Designing a minibinder against the flagellar biosynthetic protein FlhB

The target is FlhB from Methylobacterium, possibly a single domain of it: MILANPTHYAIALRYDQGENDAPMVLAKGKDLIALRIREIAEKHRIEVVIDKALTRAMYDHVEVDRAIPAEFYRAVANLLVYVITRKGR

The starting minibinder: MSRVEEFLELLGRRVERYDDGDVKFLYRFFRRFFEELGDDDAEVFRLFTRFFRRWFERRGDDLIDFDRFLN

Modelled complex:
């Protein structure tokens, strides 16, 4: 799942079955790097969620290869419920 | 044992019966949420329980009594 502020910020979150109970930060980027993250996500059919405020609020507080901070659990939980519901599973 | 903890045990047993990585992750994240932030956030509890209620209903699985936990 990718959180994006269209062309300014992108945060790639991974959720997996095995090791972690909270979403992990796979990558983040500004400007050109943010566009690269979104291009890669589209190529691999990874869900991209546009949320300008959340992406901007999280960007400076997340670290690559770390779980999201607990202060963002509620907001990210809402997004994950939405994304997984849309998958129709 | 708290009402939330009882619900998580029941939910875990039912979710484990399905081969669905996304829903299994949501169960673990729901559990992690309460471990880190406490079990008194009624809004988050409703968010996860409504998702799982709908998810099981779509599959015809009615073994969990969600009404017992949503009051």
């Amino acid at each position: 799942m990718i959180l994006a502020n269209p062309t300014h910020y992108a945060i790639a979150l991974r959720y997996d079955q095995g090791e972690n109970d909270a979403p992990m930060v796979l990558a983040k980027g500004k400007d050109l790097i943010a566009l690269r993250i979104r291009e890669i996500a589209e190529k691999h059919r990874i869900e991209v969620v546009i949320d300008k405020a959340l992406t901007r609020a999280m960007y400076d507080h997340v670290e690559v290869d770390r779980a999201i901070p607990a202060e963002f659990y509620r907001a990210v939980a809402n997004l994950l419920v939405y994304v997984i519901t849309r998958k129709g599973r | 044992m708290s009402r939330v903890e009882e619900f998580l045990e029941l939910l875990g047993r039912r979710v484990e019966r399905y081969d669905d990585g996304d829903v299994k992750f949501l169960y673990r994240f729901f559990r992690r949420f309460f471990e880190e932030l406490g079990d008194d956030d009624a809004e988050v509890f409703r968010l996860f329980t409504r998702f799982f209620r709908r998810w099981f209903e779509r599959r015809g699985d009615d073994l969990i009594d969600f009404d017992r936990f949503l009051n």

All structures and binding outcomes here come from prediction, and none is measured.

Step 1 changes the binder's G to D at position 21, R to N at 28, L to H at 37 and F to I at 51. G21 has no steady contact, while R28 forms a salt bridge with target D21 and a hydrogen bond to the Q17 backbone. L37 rests on target Y73, and F51 on target V81 and I84. The set is predicted to diminish binding sharply. No reliable bound arrangement emerges, so the cause is unclear, though both charge pairing and hydrophobic packing may suffer.

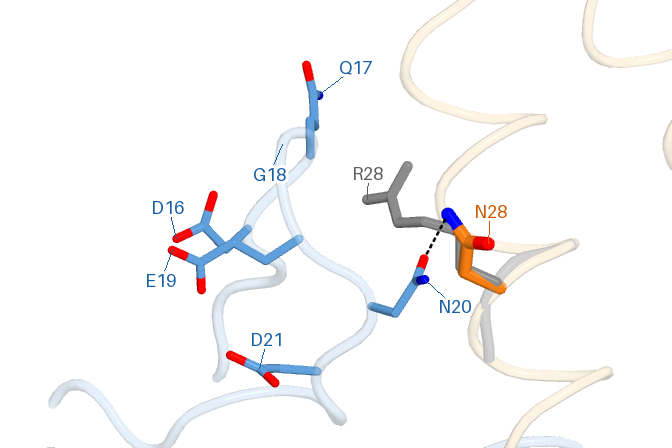
R to N at position 28 near target Q17 and D21, with the old side chain gray, the new one orange and target residues blue. In every panel, a dashed line is a polar contact in that particular model; the text follows the consensus of the predictions, so the two can differ.

Step 2 edits the starting design with L to E at position 10, G to P at 21, D to S at 40 and R to A at 53. None of these residues steadily touches the target. The combination is predicted to be deleterious. The replacements make no steady contacts either, so the interface offers no explanation, although proline could strain the binder's second helix.

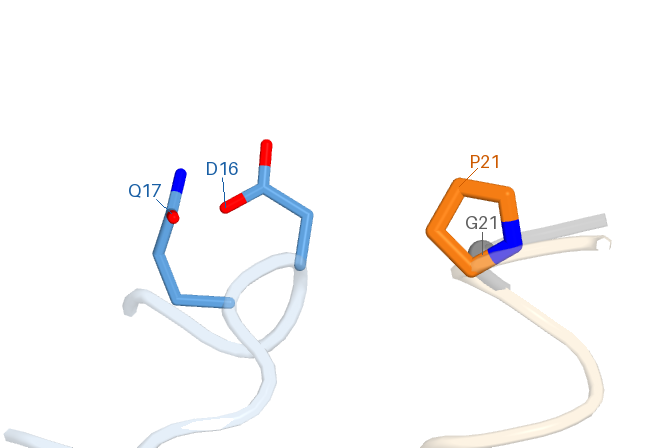
G to P at position 21, with target D16 and Q17.

Step 3 tries E to V at position 36 and V to M at 44, which lie against target Y73 and R74 respectively. The pair is predicted to boost binding and is carried forward. Both new residues keep those partners. Elsewhere, binder L26 gains target V81, L47 loses target A77, and R58 approaches the like-charged target R89. Valine may suit the tyrosine ring better than a charged glutamate, and methionine may fit better along the arginine's hydrocarbon stem, but their effects cannot be separated.

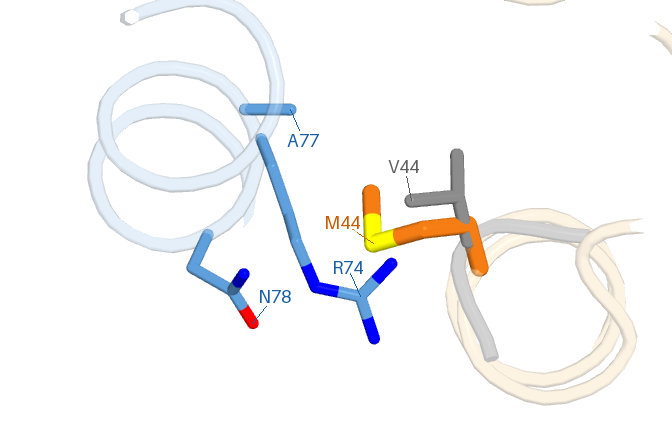
V to M at position 44, with target R74, A77 and N78.

Step 4 makes R to F at position 28 and F to V at 51 in the best design so far. R28 pairs with target D21, and F51 covers target V81, I84 and T85. The result is predicted to be strongly deleterious. F28 only grazes D21, and V51 keeps V81 and T85 but loses I84. The missing salt bridge and the smaller hydrophobic side chain are both plausible causes.

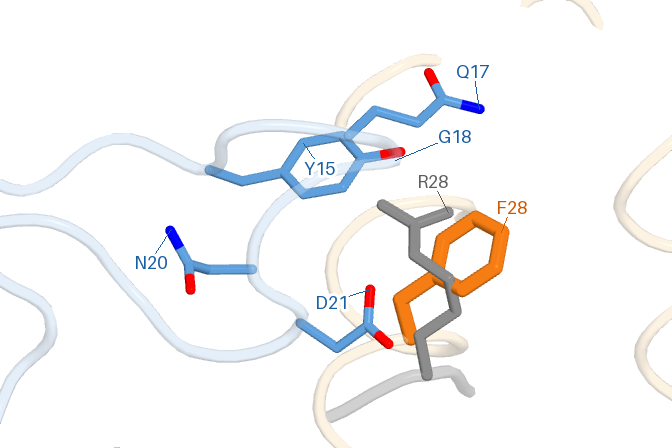
R to F at position 28, with target G18, N20 and D21.

Step 5 combines F to L at position 29, R to M at 32, R to Q at 54 and R to Y at 58. F29 sits among target A22, P23, Y73, A77 and L80, and R32 lies on target D21 and Y73. R54 and R58 are both near target R89. These edits are predicted to diminish binding greatly, and the complex cannot be modelled with confidence. Any relief of repulsion near R89 may be outweighed by losing the F29 ring or the R32 contacts.

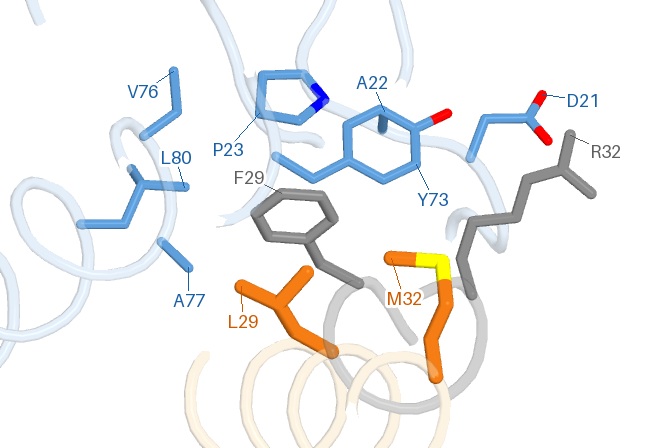
F to L at position 29 and R to M at 32, with target D21, P23, Y73 and L80.

Step 6 introduces D to G at position 22, F to Q at 29, E to D at 43 and L to Y at 47. D22 and E43 form salt bridges with target K87 and R74 respectively, F29 fills its hydrophobic pocket, and L47 touches target N78 and V81. The variant is predicted to be highly deleterious. Its placement is uncertain, but a polar amide in the pocket and a helix-loosening glycine are likely liabilities.

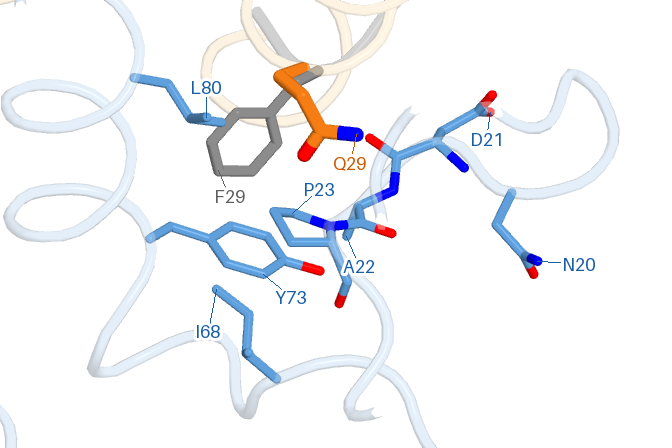
F to Q at position 29, overlaid on the earlier design's pose, with target A22, P23, Y73 and L80.

Step 7 changes R to Q at position 28, D to W at 41, F to M at 51 and R to E at 58. R28 pairs with target D21 and D41 with target R74, while F51 covers target V81, I84 and T85, and R58 lies against target R89. Together the edits are predicted to diminish binding severely. There is no dependable pose to inspect, but removing the charges behind those salt bridges may cost more than an acid near R89 could return.

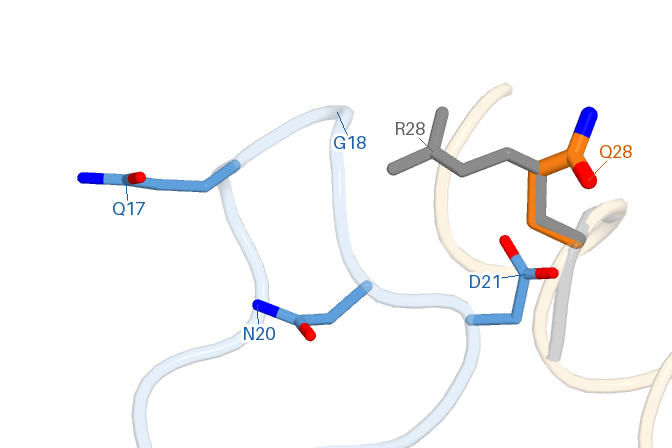
R to Q at position 28, overlaid on the earlier design's pose, with target G18, N20 and D21.

Step 8 makes L to V at position 26, R to K at 32, L to A at 47 and R to I at 58. On the target, L26 touches V81 and I84, R32 touches D21 and Y73, L47 touches N78 and V81, and R58 touches R89. This set is predicted to be deleterious. K32 retains the arginine's partners, but V26, A47 and I58 only brush the target. The shorter side chains probably leave the helix around target V81 less well covered.

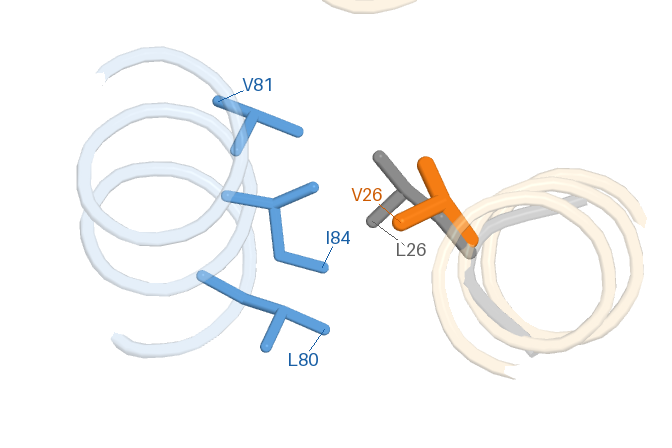
L to V at position 26, with target L80, V81 and I84.

Step 9 brings L to E at position 10, L to Q at 37, F to M at 48 and L to A at 63. Only L37 has a steady contact in the best design so far, with target Y73. The edits are predicted to be beneficial, and all are carried forward. Q37 hydrogen bonds to the backbone of target A70, while the other new residues make no steady contact. Binder R28 gains hydrogen bonds to the backbone of target G18 and N20, F25 reaches target L80, and the charges of R54 and R58 no longer crowd target R89. The added backbone bonding may help, though no single edit can be credited.

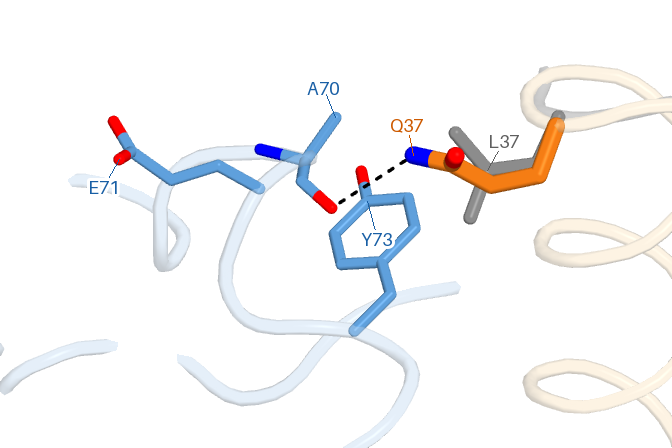
L to Q at position 37, with target A70, E71 and Y73.

Step 10 applies D to N at position 22, F to Y at 29, D to M at 41 and F to Y at 51 to this updated design. D22 and D41 pair with target K87 and R74, F29 occupies its pocket, now including target V76, and F51 meets target V81 and I84. The changes are predicted to diminish binding markedly. Both salt bridges disappear and Y51 loses I84. Y29 hydrogen bonds to the target Y73 backbone but loses V76, and that new bond apparently cannot offset the lost charge pairing and packing.

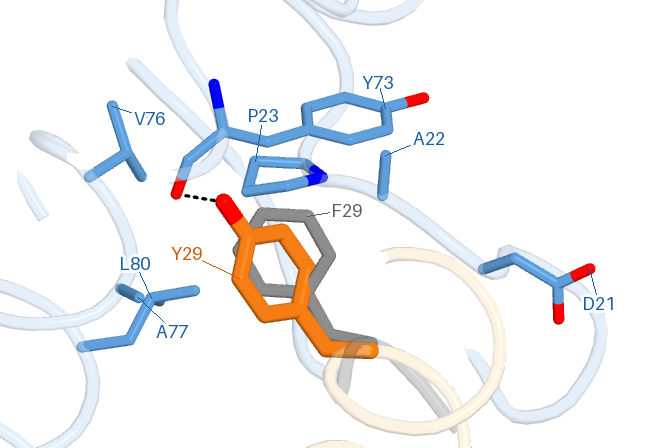
F to Y at position 29, with target P23, Y73, V76 and L80.

Step 11 tries E to Q at position 5 and D to N at 62, neither in steady contact with the target. The pair is predicted to be neutral and is not kept. Both amides stay off the interface, which probably explains the tolerance, although binder D22 picks up target Y15.

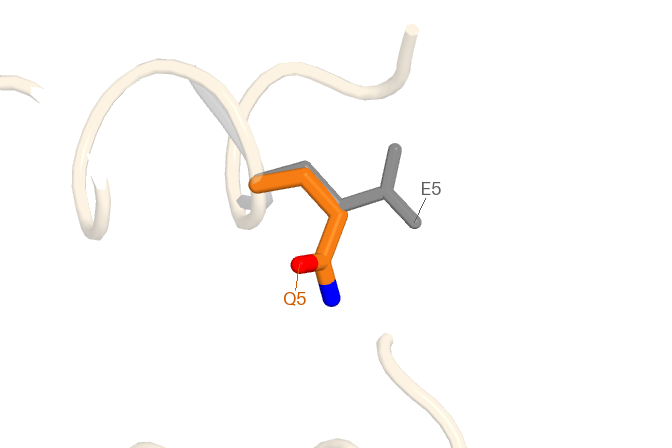
E to Q at position 5, with no target residue close enough to draw.

Step 12 changes F to V at position 25 and F to M at 29. F25 lies across target Y15, D21, A22, P23 and L80, beside the pocket that F29 fills. The outcome is predicted to be strongly deleterious. V25 retains only Y15, while M29 gains Y15 but loses A22 and L80. Binder R28 also loses its backbone hydrogen bonds, suggesting that the rings together help seat the target loop against the binder.

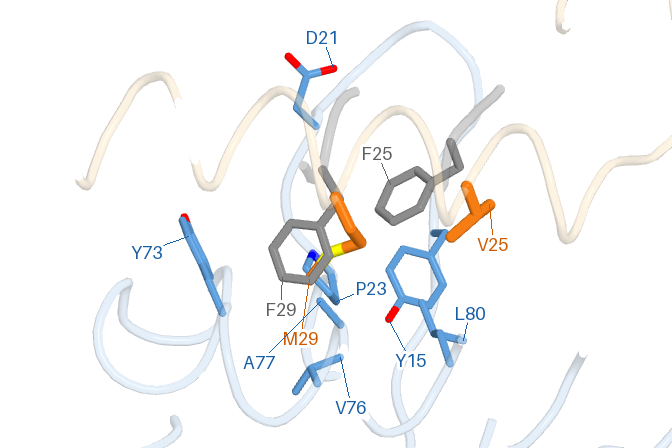
F to V at position 25 and F to M at 29, with target Y15, P23, Y73 and L80.

Step 13 makes Y to F at position 27 and A to E at 42, both without a steady target partner. Binding is predicted to be essentially unchanged, and the best design so far stands. Neither replacement gains a contact, so these positions probably face away from the target despite lying on the binding helices.

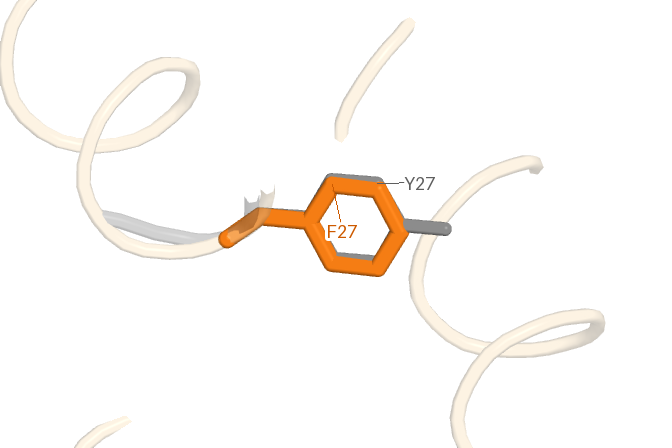
Y to F at position 27, with no target residue near enough to show.

Step 14 combines F to Y at position 25, F to I at 29, F to Q at 33 and R to A at 54. F25 and F29 span the target's loop and helix, F33 touches target Y73 and R74, and R54 skims target T85 and R89. The set is predicted to diminish binding greatly. Y25 hydrogen bonds to the target R14 backbone but loses D21 and A22. I29 keeps only target P23 and Y73, Q33 keeps only Y73, and A54 has no steady partner. Thinner aromatic packing is the likely cost.

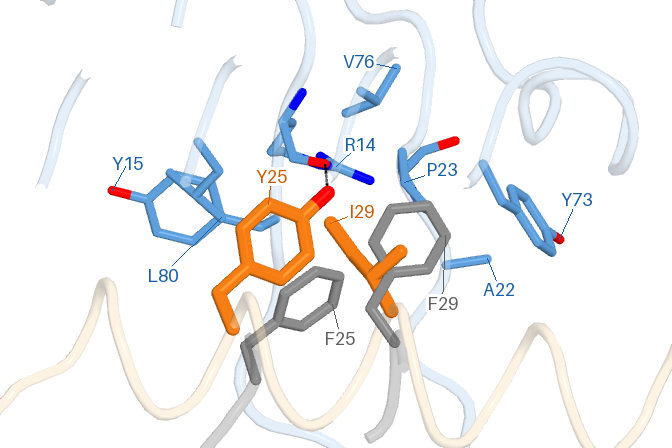
F to Y at position 25 and F to I at 29, with target R14, Y15, P23 and Y73.

Step 15 pairs F to M at position 29 with R to K at 58. F29 sits in its pocket, and R58 lies along target R89 and hydrogen bonds to its backbone. The pair is predicted to be highly deleterious. M29 again loses target A22 and L80, binder F25 slips off target D21 and A22, and K58 bonds to the target G88 backbone instead. The resemblance to step 12 suggests that flexible methionine replaces the flat ring poorly, though the lysine may contribute.

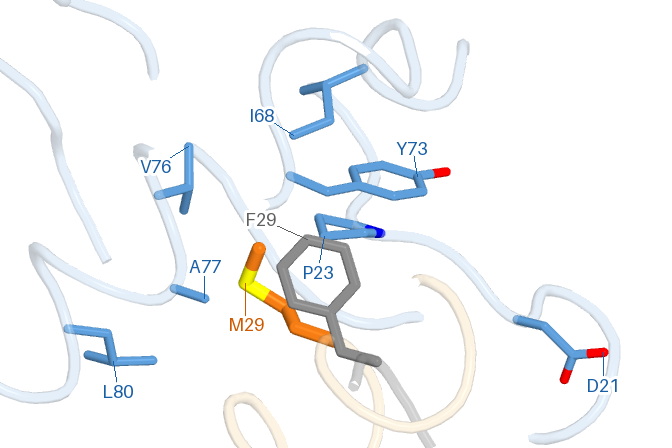
F to M at position 29, with target P23, Y73, A77 and L80.

Step 16 makes L to I at position 47 and F to V at 51. L47 touches target N78 and V81, and F51 touches target V81 and I84. The edits are predicted to diminish binding steeply. I47 scarcely reaches its partners, V51 keeps only V81, and binder R28 shifts its backbone bonding from target G18 and N20 to D16. Both replacements are hydrophobic, so shape and reach probably matter here, and their beta branching also suits a helix less well.

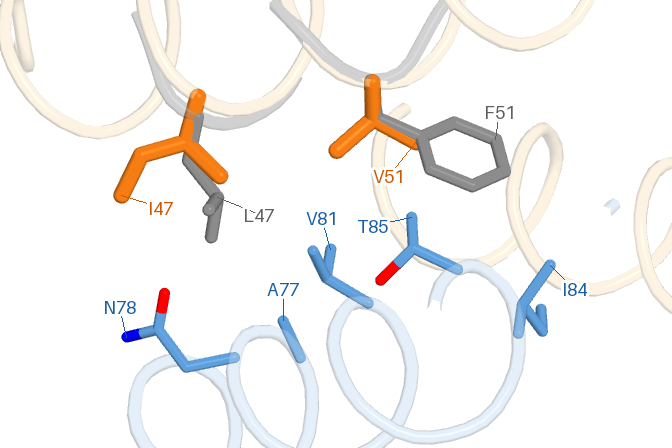
L to I at position 47 and F to V at 51, with target N78, V81 and I84.

Step 17 changes V to L at position 23, L to Q at 26, L to M at 47 and R to F at 54. V23 has no steady contact, L26 meets target V81 and I84, L47 meets target N78 and V81, and R54 grazes target T85 and R89. The variant is predicted to be severely deleterious. No trustworthy complex emerges, though polar glutamine facing V81 and I84 is a plausible cause.

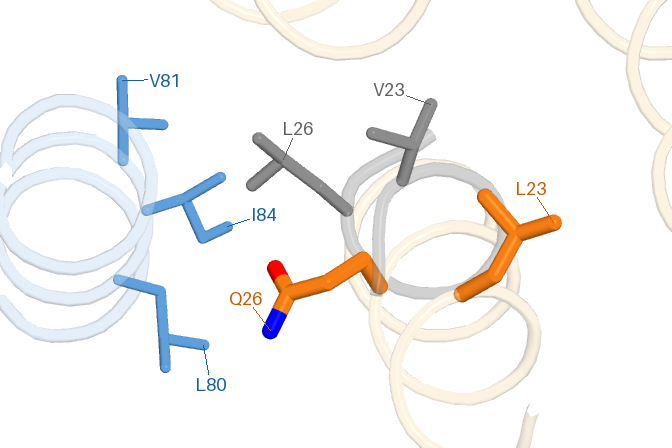
V to L at position 23 and L to Q at 26, with target L80, V81 and I84.

The best design overall comes from step 9 and is predicted to bind far better than the start. It carries E to V at position 36 and V to M at 44 from step 3, plus L to E at 10, L to Q at 37, F to M at 48 and L to A at 63.

Its sequence: MSRVEEFLEELGRRVERYDDGDVKFLYRFFRRFFEVQGDDDAEMFRLMTRFFRRWFERRGDDAIDFDRFLN

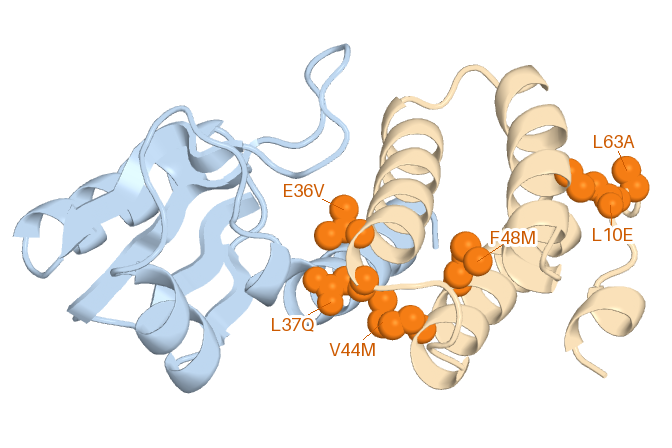
The final complex, with the target pale blue, the binder pale orange and side chains that differ from the start as orange spheres.

Because edits always come in groups, preferences at single positions are inferences. The predictions favor an aromatic center of binder F25, F29 and F33, covering the target loop around A22 and P23 and the helix from Y73 to L80. Beside it, they favor full-sized hydrophobic side chains, L26, L47 and F51, over the target's V81 and I84 patch. The predicted gains accompany binder V36 on target Y73, M44 on target R74, and Q37 bonding to the target A70 backbone.

Around this center, the predictions favor complementary charges: binder R28 for target D21, binder D22 for target K87, and binder D41 and E43 for target R74. They disfavor variants that remove those charges, shorten the hydrophobic side chains or put polar groups into the hydrophobic center. Every variant that replaces binder F29 or F51 is predicted to bind far worse, even when the replacement is hydrophobic or aromatic.